# Designing a minibinder against a DUF4367 protein

The target is a DUF4367 domain-containing protein from Eubacteriales.

Target sequence: MVLMTTLSLPIALAQQGTAIGLPSPIFEATAEEAAKASGTFGAKLPEGAMDISYSYIKGKDRPVIFQVIFTWEEAKCSIRVFKGTQIEDLSGMFYPWAYDEEITIGVYPSHVMYNEGEVGVVIWYDEHNELVYNASIEGDVTLEKLMDLAIVNTK

Starting binder sequence: MKIVEMGLSENARDIVNKRLKGIKARVFAVLDEDDEIDEALIVFENGSIHRLSLDEYIDFILGKIPVKPQ

A model of the two together, with the target as the first chain:
């Protein structure tokens, strides 16, 4: 199939931010809808979070993933939550890490990876509820900021 | 069988663009008889086409598998 002039068509203005009527496995939603769809409690956000966008990612033979994307302390952040039985990295962040340690946050087995000031991910596993959390920061990341994202969600 | 362009919100397009590392492509959904997504097609400007099951496409979004033109 030749894609002749379709790539040159004007892109609809991004003011609406959606492709209405076209299918997607990523469903924009309210926080409550995304939590219900994923079978999770969703995620709590730190004070000062802005530009908040909730969604869920739904496939065929896999857990539905809760997702929230937001801006916090001038960095782009995300939190993904899904049912699971072990730490699993679904952050999409694959870098050679300057800091890469398995730690414990509260009672939760956790994995922290970051390049200070650039990008970072903290992953923790809530064994009791069988939920896995991935929180990421793209921007001026510090260990303290990653821990803050985890701490607001460890209750 | 129906093939339509994948609906990508601003955030979803940003995710796909990051996974493609800036290589331009169009993404299509292959729909089953119930109009549910069965596969995704990633079509690069050089004409190469990658066909992924829905769950493989989600793995691509999540960075677990790469896709690049041939």
């Amino acid at each position: 199939m030749v894609l002749m002039t379709t790539l040159s068509l004007p892109i609809a203005l991004a003011q609406q931010g959606t492709a209405i009527g076209l299918p997607s496995p990523i469903f924009e939603a309210t926080a409550e809808e995304a939590a219900k769809a994923s079978g999770t409690f969703g995620a709590k956000l730190p004070e000062g979070a802005m530009d908040i966008s909730y969604s869920y990612i739904k496939g065929k033979d896999r857990p539905v993933i809760f997702q929230v994307i937001f801006t916090w302390e001038e960095a782009k952040c995300s939190i993904r939550v899904f049912k699971g039985t072990q730490i699993e990295d679904l952050s999409g962040m694959f870098y050679p890490w300057a800091y890469d340690e398995e730690i414990t946050i509260g009672v939760y087995p956790s994995h922290v990876m970051y390049n200070e000031g650039e990008v970072g991910v903290v992953i923790w596993y809530d064994e009791h509820n069988e939920l896995v959390y991935n929180a990421s920061i793209e921007g001026d990341v510090t260990l303290e900021k990653l821990m803050d994202l985890a701490i607001v969600n460890t209750k | 069988m129906k093939i339509v362009e994948m609906g990508l919100s601003e955030n979803a397009r940003d995710i796909v663009n990051k996974r493609l590392k800036g290589i331009k492509a169009r993404v299509f959904a292959v729909l089953d008889e119930d109009d549910e997504i069965d596969e995704a097609l990633i079509v690069f400007e050089n004409g190469s086409i990658h066909r992924l099951s829905l769950d493989e496409y989600i793995d691509f979004i999540l960075g677990k598998i790469p896709v690049k033109p041939q």

All structures and binding changes here are computed by a structure prediction model rather than measured.

## The binder's helices and supporting strands

The starting design serves as the baseline until a variant improves on it. The first variant is I49V+I58V. Binder I49 has no stable contact with the target, while I58, in helix 2, lies against target P25, I57 and R62. Predicted binding is essentially unchanged, so the baseline stays. V58 keeps target I57 and R62 but loses P25, and the salt bridge from binder D38 to target K60 disappears. Position 58 seems able to spare a methyl group.

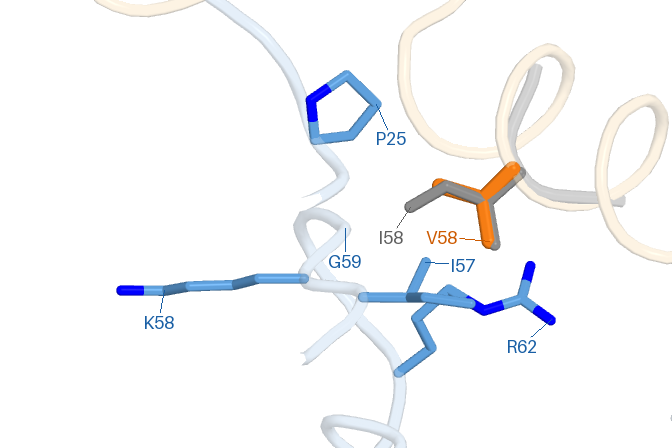
I58V near target P25, I57 and R62, with the old side chain in gray, the new one in orange and target residues in blue. These views use one predicted model apiece and draw its polar contacts as dashes; some don't hold up in repeat predictions, and the text doesn't count them.

In R19E+L31S, binder R19 hydrogen-bonds to the backbone of target G92 and sits near the like charge of target R80. Binder L31 rests on target P23. The pair is computed to be strongly unfavorable, and the model cannot place the binder reliably. Glutamate might have complemented target R80, but any such benefit may be outweighed by serine's poor cover of the proline.

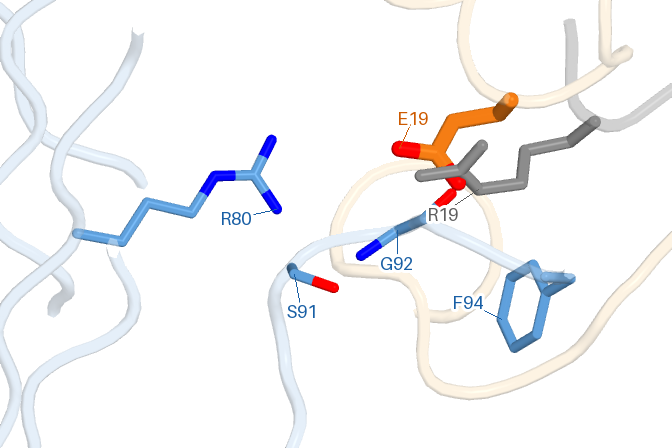
R19E beside target R80, G92 and F94.

R26A+K64N replaces a binder strand arginine with no lasting target contact and a loop lysine that pairs with target E88 and leans on L90. The modelled interaction gets much weaker, and no dependable arrangement emerges. Asparagine may be too short to reach this target loop, or alanine may support the binder's fold less well.

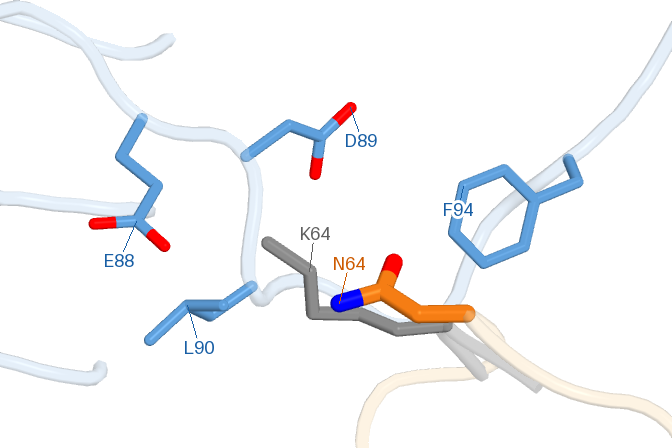
K64N near target E88, D89 and L90.

R26L+V43F alters two binder strand residues, neither in regular contact with the target. This variant is predicted to bind more weakly. The new side chains also stay off the target, yet binder S9 stops packing on target E28, and binder N11 loses its hydrogen bond to target S53. The effect is presumably indirect, passed through the binder's fold.

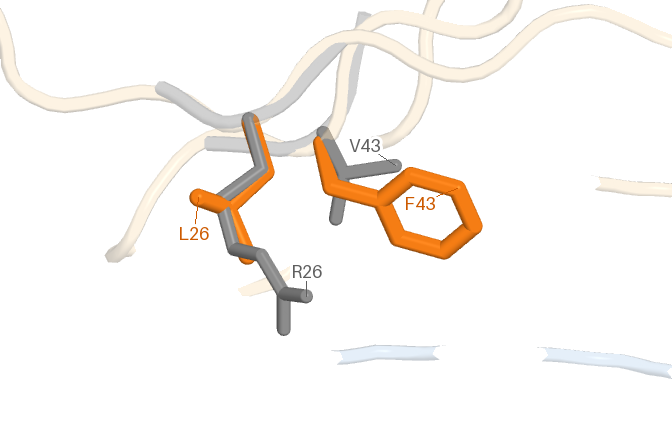
V43F and R26L, with no target residue close enough to be drawn.

## The binder's position 9 loop and helix 2

S9K+V43W changes binder S9, which hydrogen-bonds to target E28, along with V43, away from the interface. The replacements are predicted to destabilize the complex severely, leaving its geometry uncertain. Although lysine complements glutamate in charge, it may not fit where serine does. Tryptophan could also crowd the fold, which would agree with the earlier result for phenylalanine at 43.

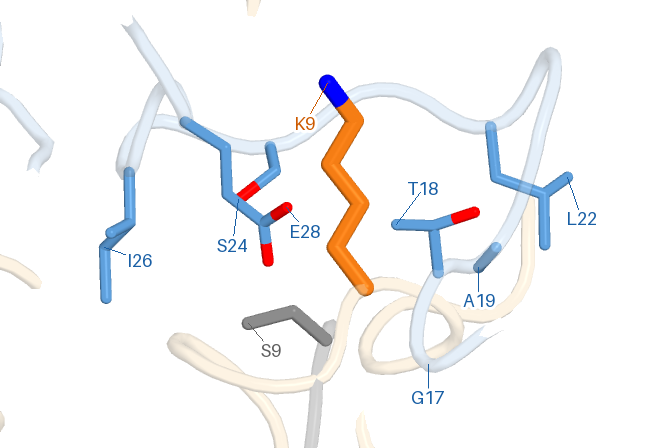
S9K near target S24, I26 and E28.

In E45D+L54S, binder E45 has no persistent target partner, whereas L54 lies across target P25, G59 and K60. Predicted binding falls sharply, and the model finds no convincing way to dock the binder. The likelier cause is L54S, since a small hydroxyl side chain cannot cover the proline ring and lysine stem as leucine does.

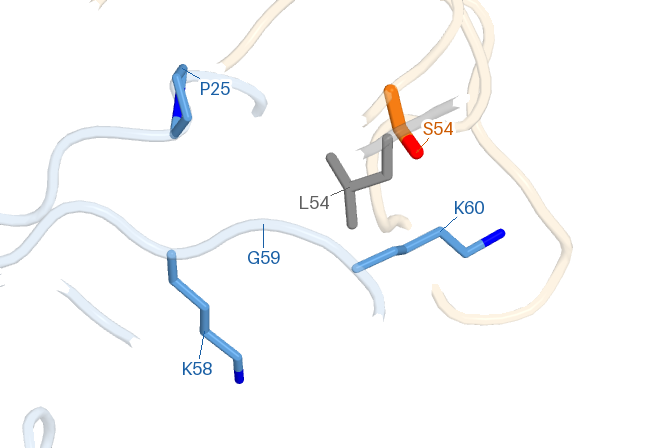
L54S beside target P25, G59 and K60.

I15N+I58R replaces binder I15, which only grazes target Q67 and R80, and I58, which contacts target P25, I57 and R62. The result is computed to be highly unfavorable, with no trustworthy placement. Arginine at 58 would bring a charge into a largely nonpolar patch beside target R62. Asparagine, a poor helix former, may also unsettle helix 1.

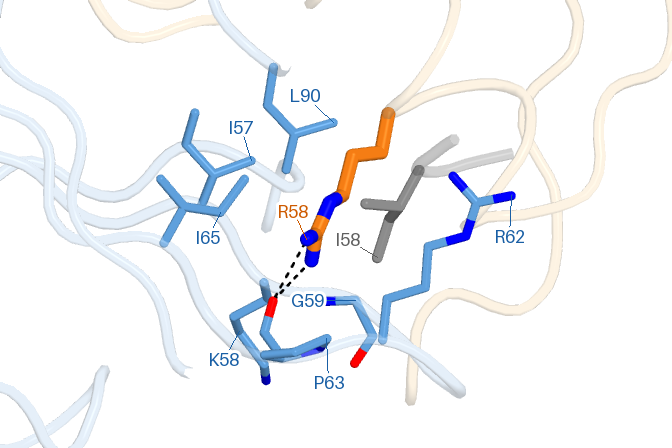
I58R among target I57, R62 and I65.

I58V+L62R shortens the same isoleucine and replaces binder L62, which nestles against target I65, R80 and L90. The variant is predicted to bind far more weakly, and its position on the target is unresolved. Because I58V was tolerated earlier, suspicion falls on L62R, which would put a positive charge between two aliphatic target residues and close to target R80.

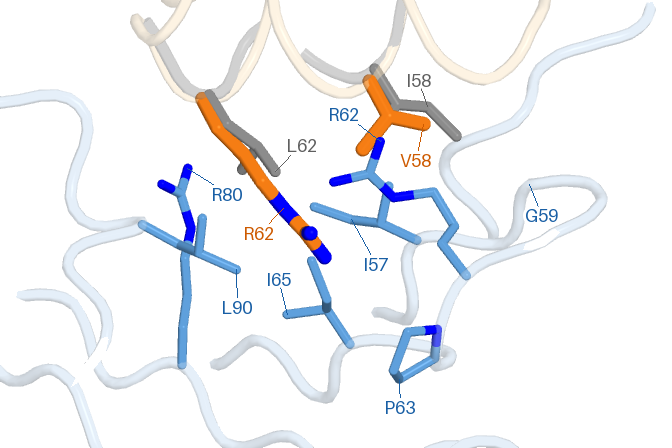
L62R and I58V near target I57, I65, R80 and L90.

## Helix 1 and its neighbors across the interface

K18R+R19Q changes adjacent residues in helix 1. Binder K18 forms a salt bridge with target E138 but lies near target K76, and R19 bonds to the target G92 backbone while close to R80. Together the replacements are predicted to stabilize the complex, and this variant becomes the baseline. R18 keeps the salt bridge and adds packing on target M93, though it now neighbors target R80. Q19 retains the backbone hydrogen bond without a charge. Extra packing and reduced repulsion may both contribute.

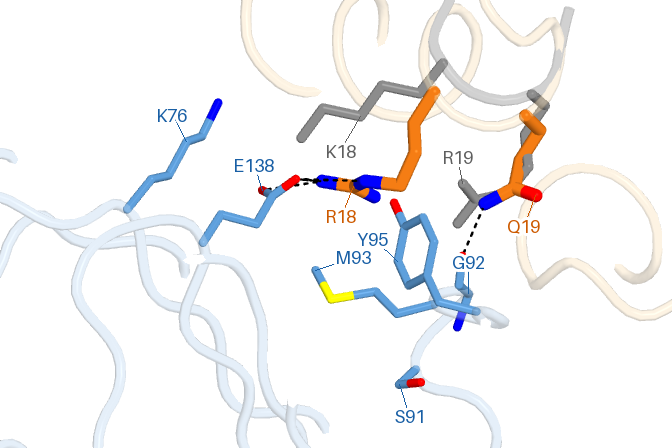
K18R and R19Q near target K76, G92, M93 and E138.

In N11I+L54E, binder N11 hydrogen-bonds to target S53 and touches I69, while L54 covers target P25, G59 and K60. The modelled interaction becomes much weaker. The binder shifts, I11 settles against target E28, S53 and S55, and E54 finds no stable partner. Binder G7 also loses its backbone hydrogen bonds to target P23 and S24. As with serine, a polar residue at 54 appears to be a poor substitute for leucine, although N11I may share the blame.

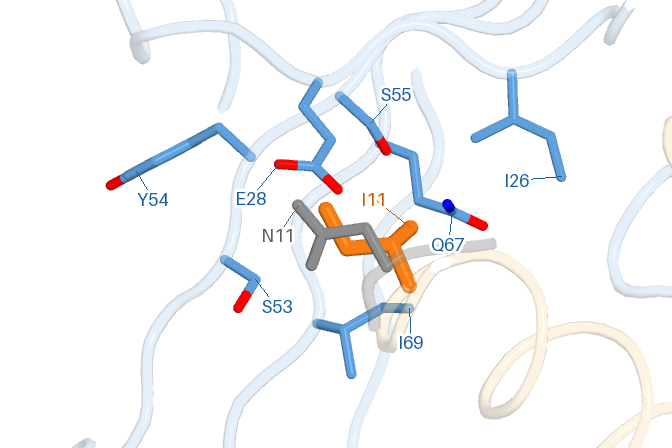
N11I near target E28, S53, S55 and I69.

G7T+I61K replaces binder G7, whose backbone bonds to target P23 and S24, and I61, which contacts target I26. This combination is computed to be very unfavorable, and no reliable complex forms in the model. A branched threonine could obstruct the close backbone approach that glycine allows, while lysine would set a charge against a hydrophobic side chain.

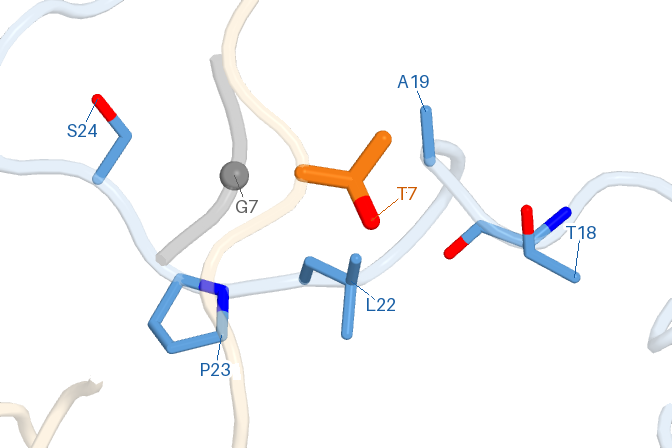
G7T beside target L22, P23 and S24.

A12G+D14Y involves binder A12, which just brushes target I26, and D14, which forms a salt bridge with target K76. The pair is predicted to destabilize the complex greatly. Neither new residue holds a target contact, and the binder moves, losing the hydrogen bond from its Q19 to target G92. Tyrosine cannot replace the charge pairing, and glycine may loosen the helix.

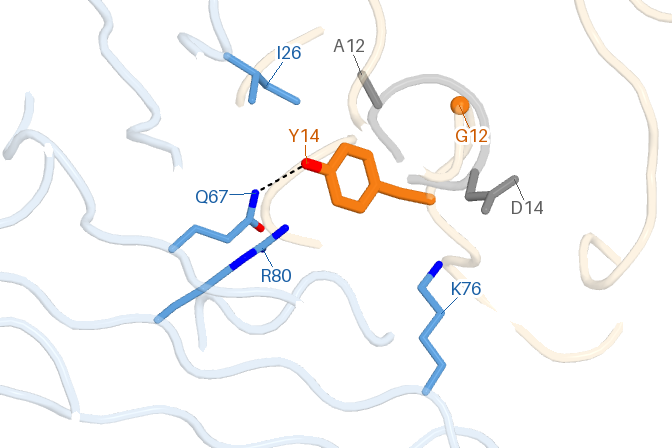
D14Y and A12G near target I26, Q67, K76 and R80.

## Around the target's proline-rich loop

In I37W+G63L, binder I37 sits on target P23 and S24, and G63 makes only glancing contact with target G92 and F94. Predicted binding is far weaker, with no well-defined docking. Both replacements add bulk, so crowding at either site is plausible. Leucine may also resist a loop conformation open to glycine.

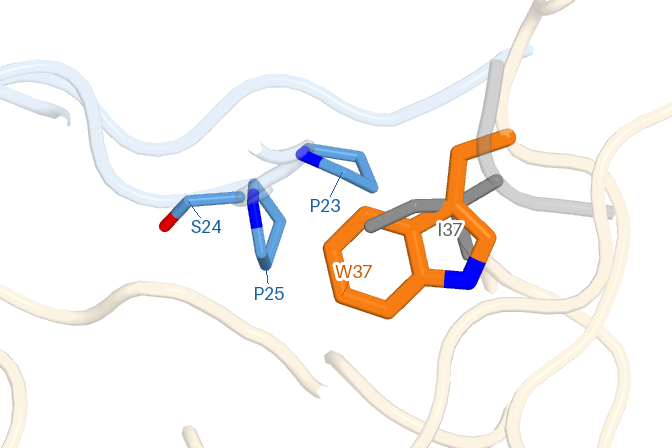
I37W beside target P23, S24 and P25.

V4L+Q19L changes binder V4, another partner of target P23, and Q19, which bonds to the target G92 backbone. The modelled interaction weakens drastically, and the binder's placement becomes doubtful. Leucine at 19 lacks the side-chain hydrogen-bond donor that arginine and glutamine share, as did glutamate earlier. Leucine at 4 may also fit the proline less well than valine.

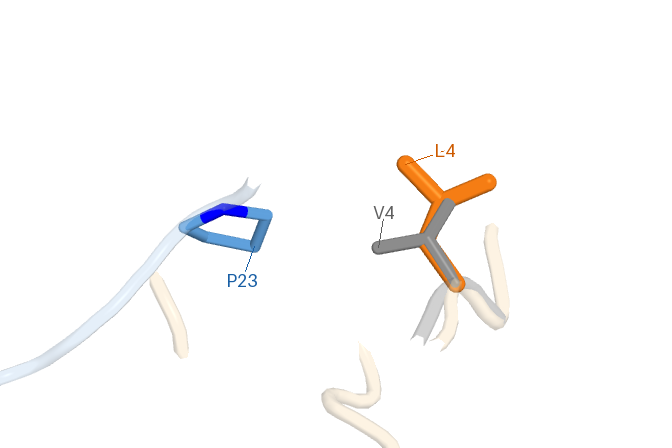
V4L next to target P23.

A12D+Y57F replaces binder A12, at the fringe of target I26, and Y57, which rests on target P25. The variant is predicted to bind more tightly and is carried forward as the baseline. D12 now packs on target I26, and F57 keeps the proline contact. Binder M6 gains contact with target S24, and binder N11 hydrogen-bonds to target K76. Removing the tyrosine hydroxyl may suit the nonpolar site, but this pair cannot show which replacement matters.

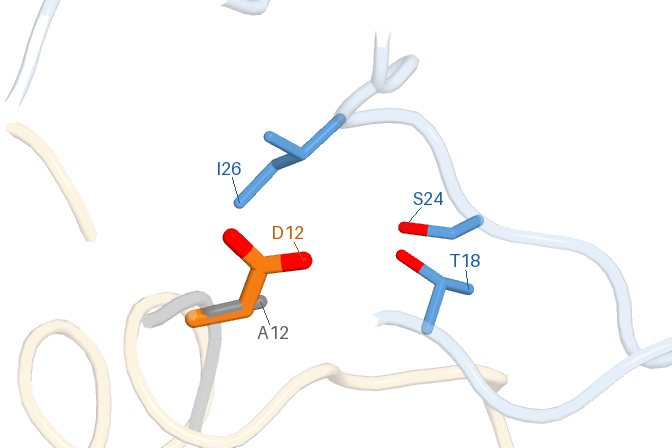
A12D near target T18, S24 and I26.

L8F+L54F enlarges two binder leucines: L8 skims target S24, and L54 spans target P25, G59 and K60. The change is computed to be unfavorable. F8 remains peripheral, and F54 keeps target P25 and G59 but loses K60. Binder M6 comes away from target S24 and P25. Despite some new contacts elsewhere, the rings may displace their neighbors, suggesting that shape matters here as well as hydrophobicity.

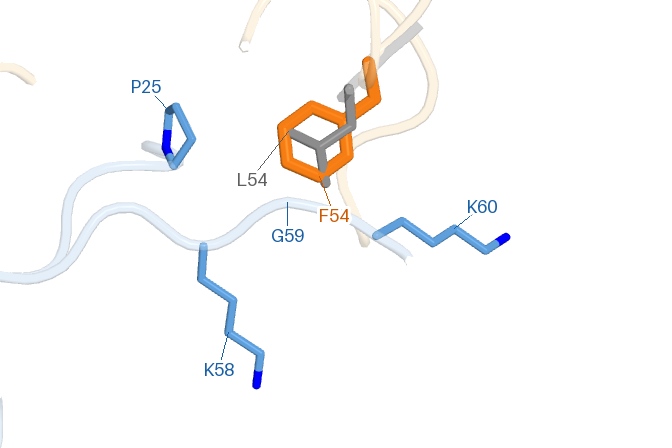
L54F beside target P25, G59 and K60.

## Binder position 12 and the helix 2 region

D12A+K64Q restores alanine where binder D12 meets target I26, and replaces K64, which in this baseline hydrogen-bonds to the target D89 backbone. The modelled interaction is about as strong as before, and the baseline is retained. A12 packs on target I26, while Q64 keeps the backbone bond and touches target L90. Neither charge seems essential. This hints that Y57F drove the earlier predicted gain, though K64Q could be masking a loss.

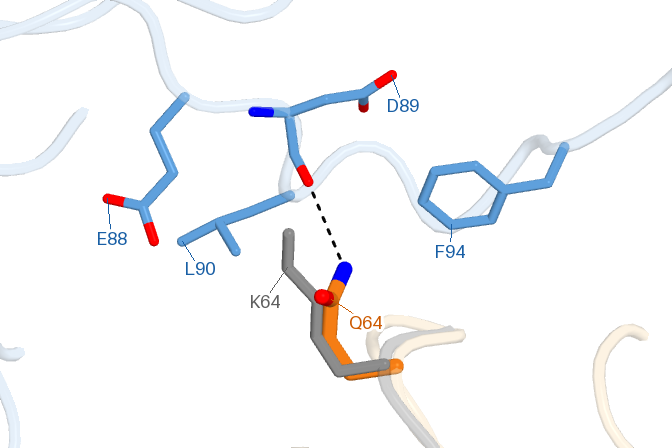
K64Q near target E88, D89 and L90.

D12H+I58V changes binder D12, on target I26, and I58, on target P25, I57 and R62. The pair is computed to be roughly neutral, so it is not adopted. H12 reaches both target I26 and E28, while V58 again gives up only P25. Both positions appear to allow some latitude.

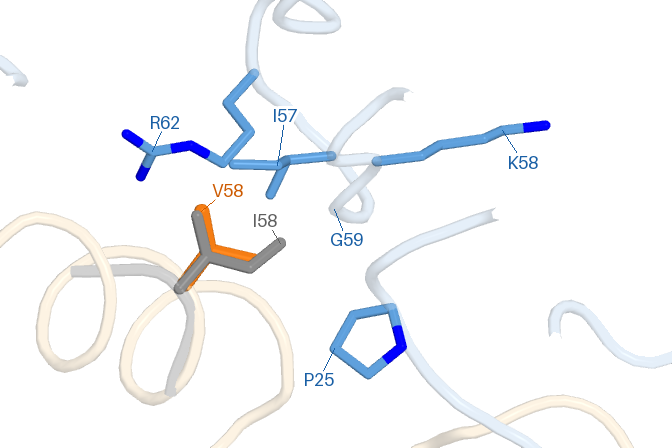
I58V near target P25, I57 and R62.

## What the target wants from a binder

The best design carries A12D+K18R+R19Q+Y57F. It is predicted to bind far more tightly than the starting design, and the model is confident of its interface.

Final binder sequence: MKIVEMGLSENDRDIVNRQLKGIKARVFAVLDEDDEIDEALIVFENGSIHRLSLDEFIDFILGKIPVKPQ

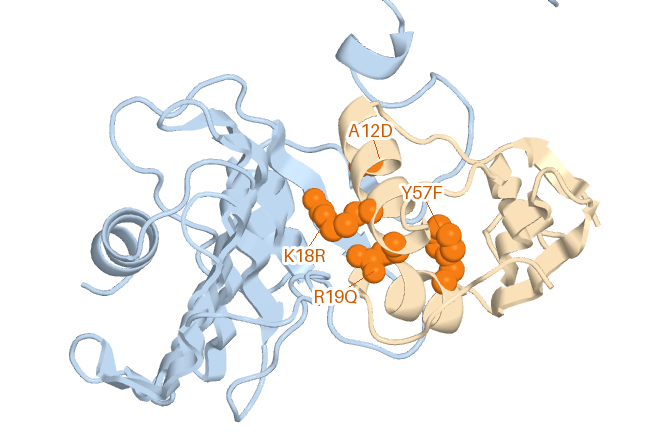
The final complex, with the target in pale blue, the binder in pale orange and side chains that differ from the start as orange spheres.

The predictions favor close-fitting nonpolar cover for target P23 to I26, supplied by binder V4, M6, L31, I37, L54, F57 and I61, with G7 allowing backbone hydrogen bonds. Along helix 2, they favor leucine at 54, isoleucine or valine at 58, and leucine at 62 against target I65 and L90. Binder D38 and D59 complement target K60 and R62, though neither was varied.

On helix 1, the favored pattern is polar: N11 and D14 toward target K76, R18 toward target E138 and M93, and a neutral hydrogen-bond donor at 19 for the target G92 backbone. Binder position 12 accepts alanine, aspartate or histidine, and position 64 accepts lysine or glutamine.

The predictions disfavor polar or charged side chains at the nonpolar contacts, glycine within helix 1, and added bulk in the contact loops or at binder position 43. Because every replacement was tested with a partner, these preferences remain inferences, best supported where several variants agree.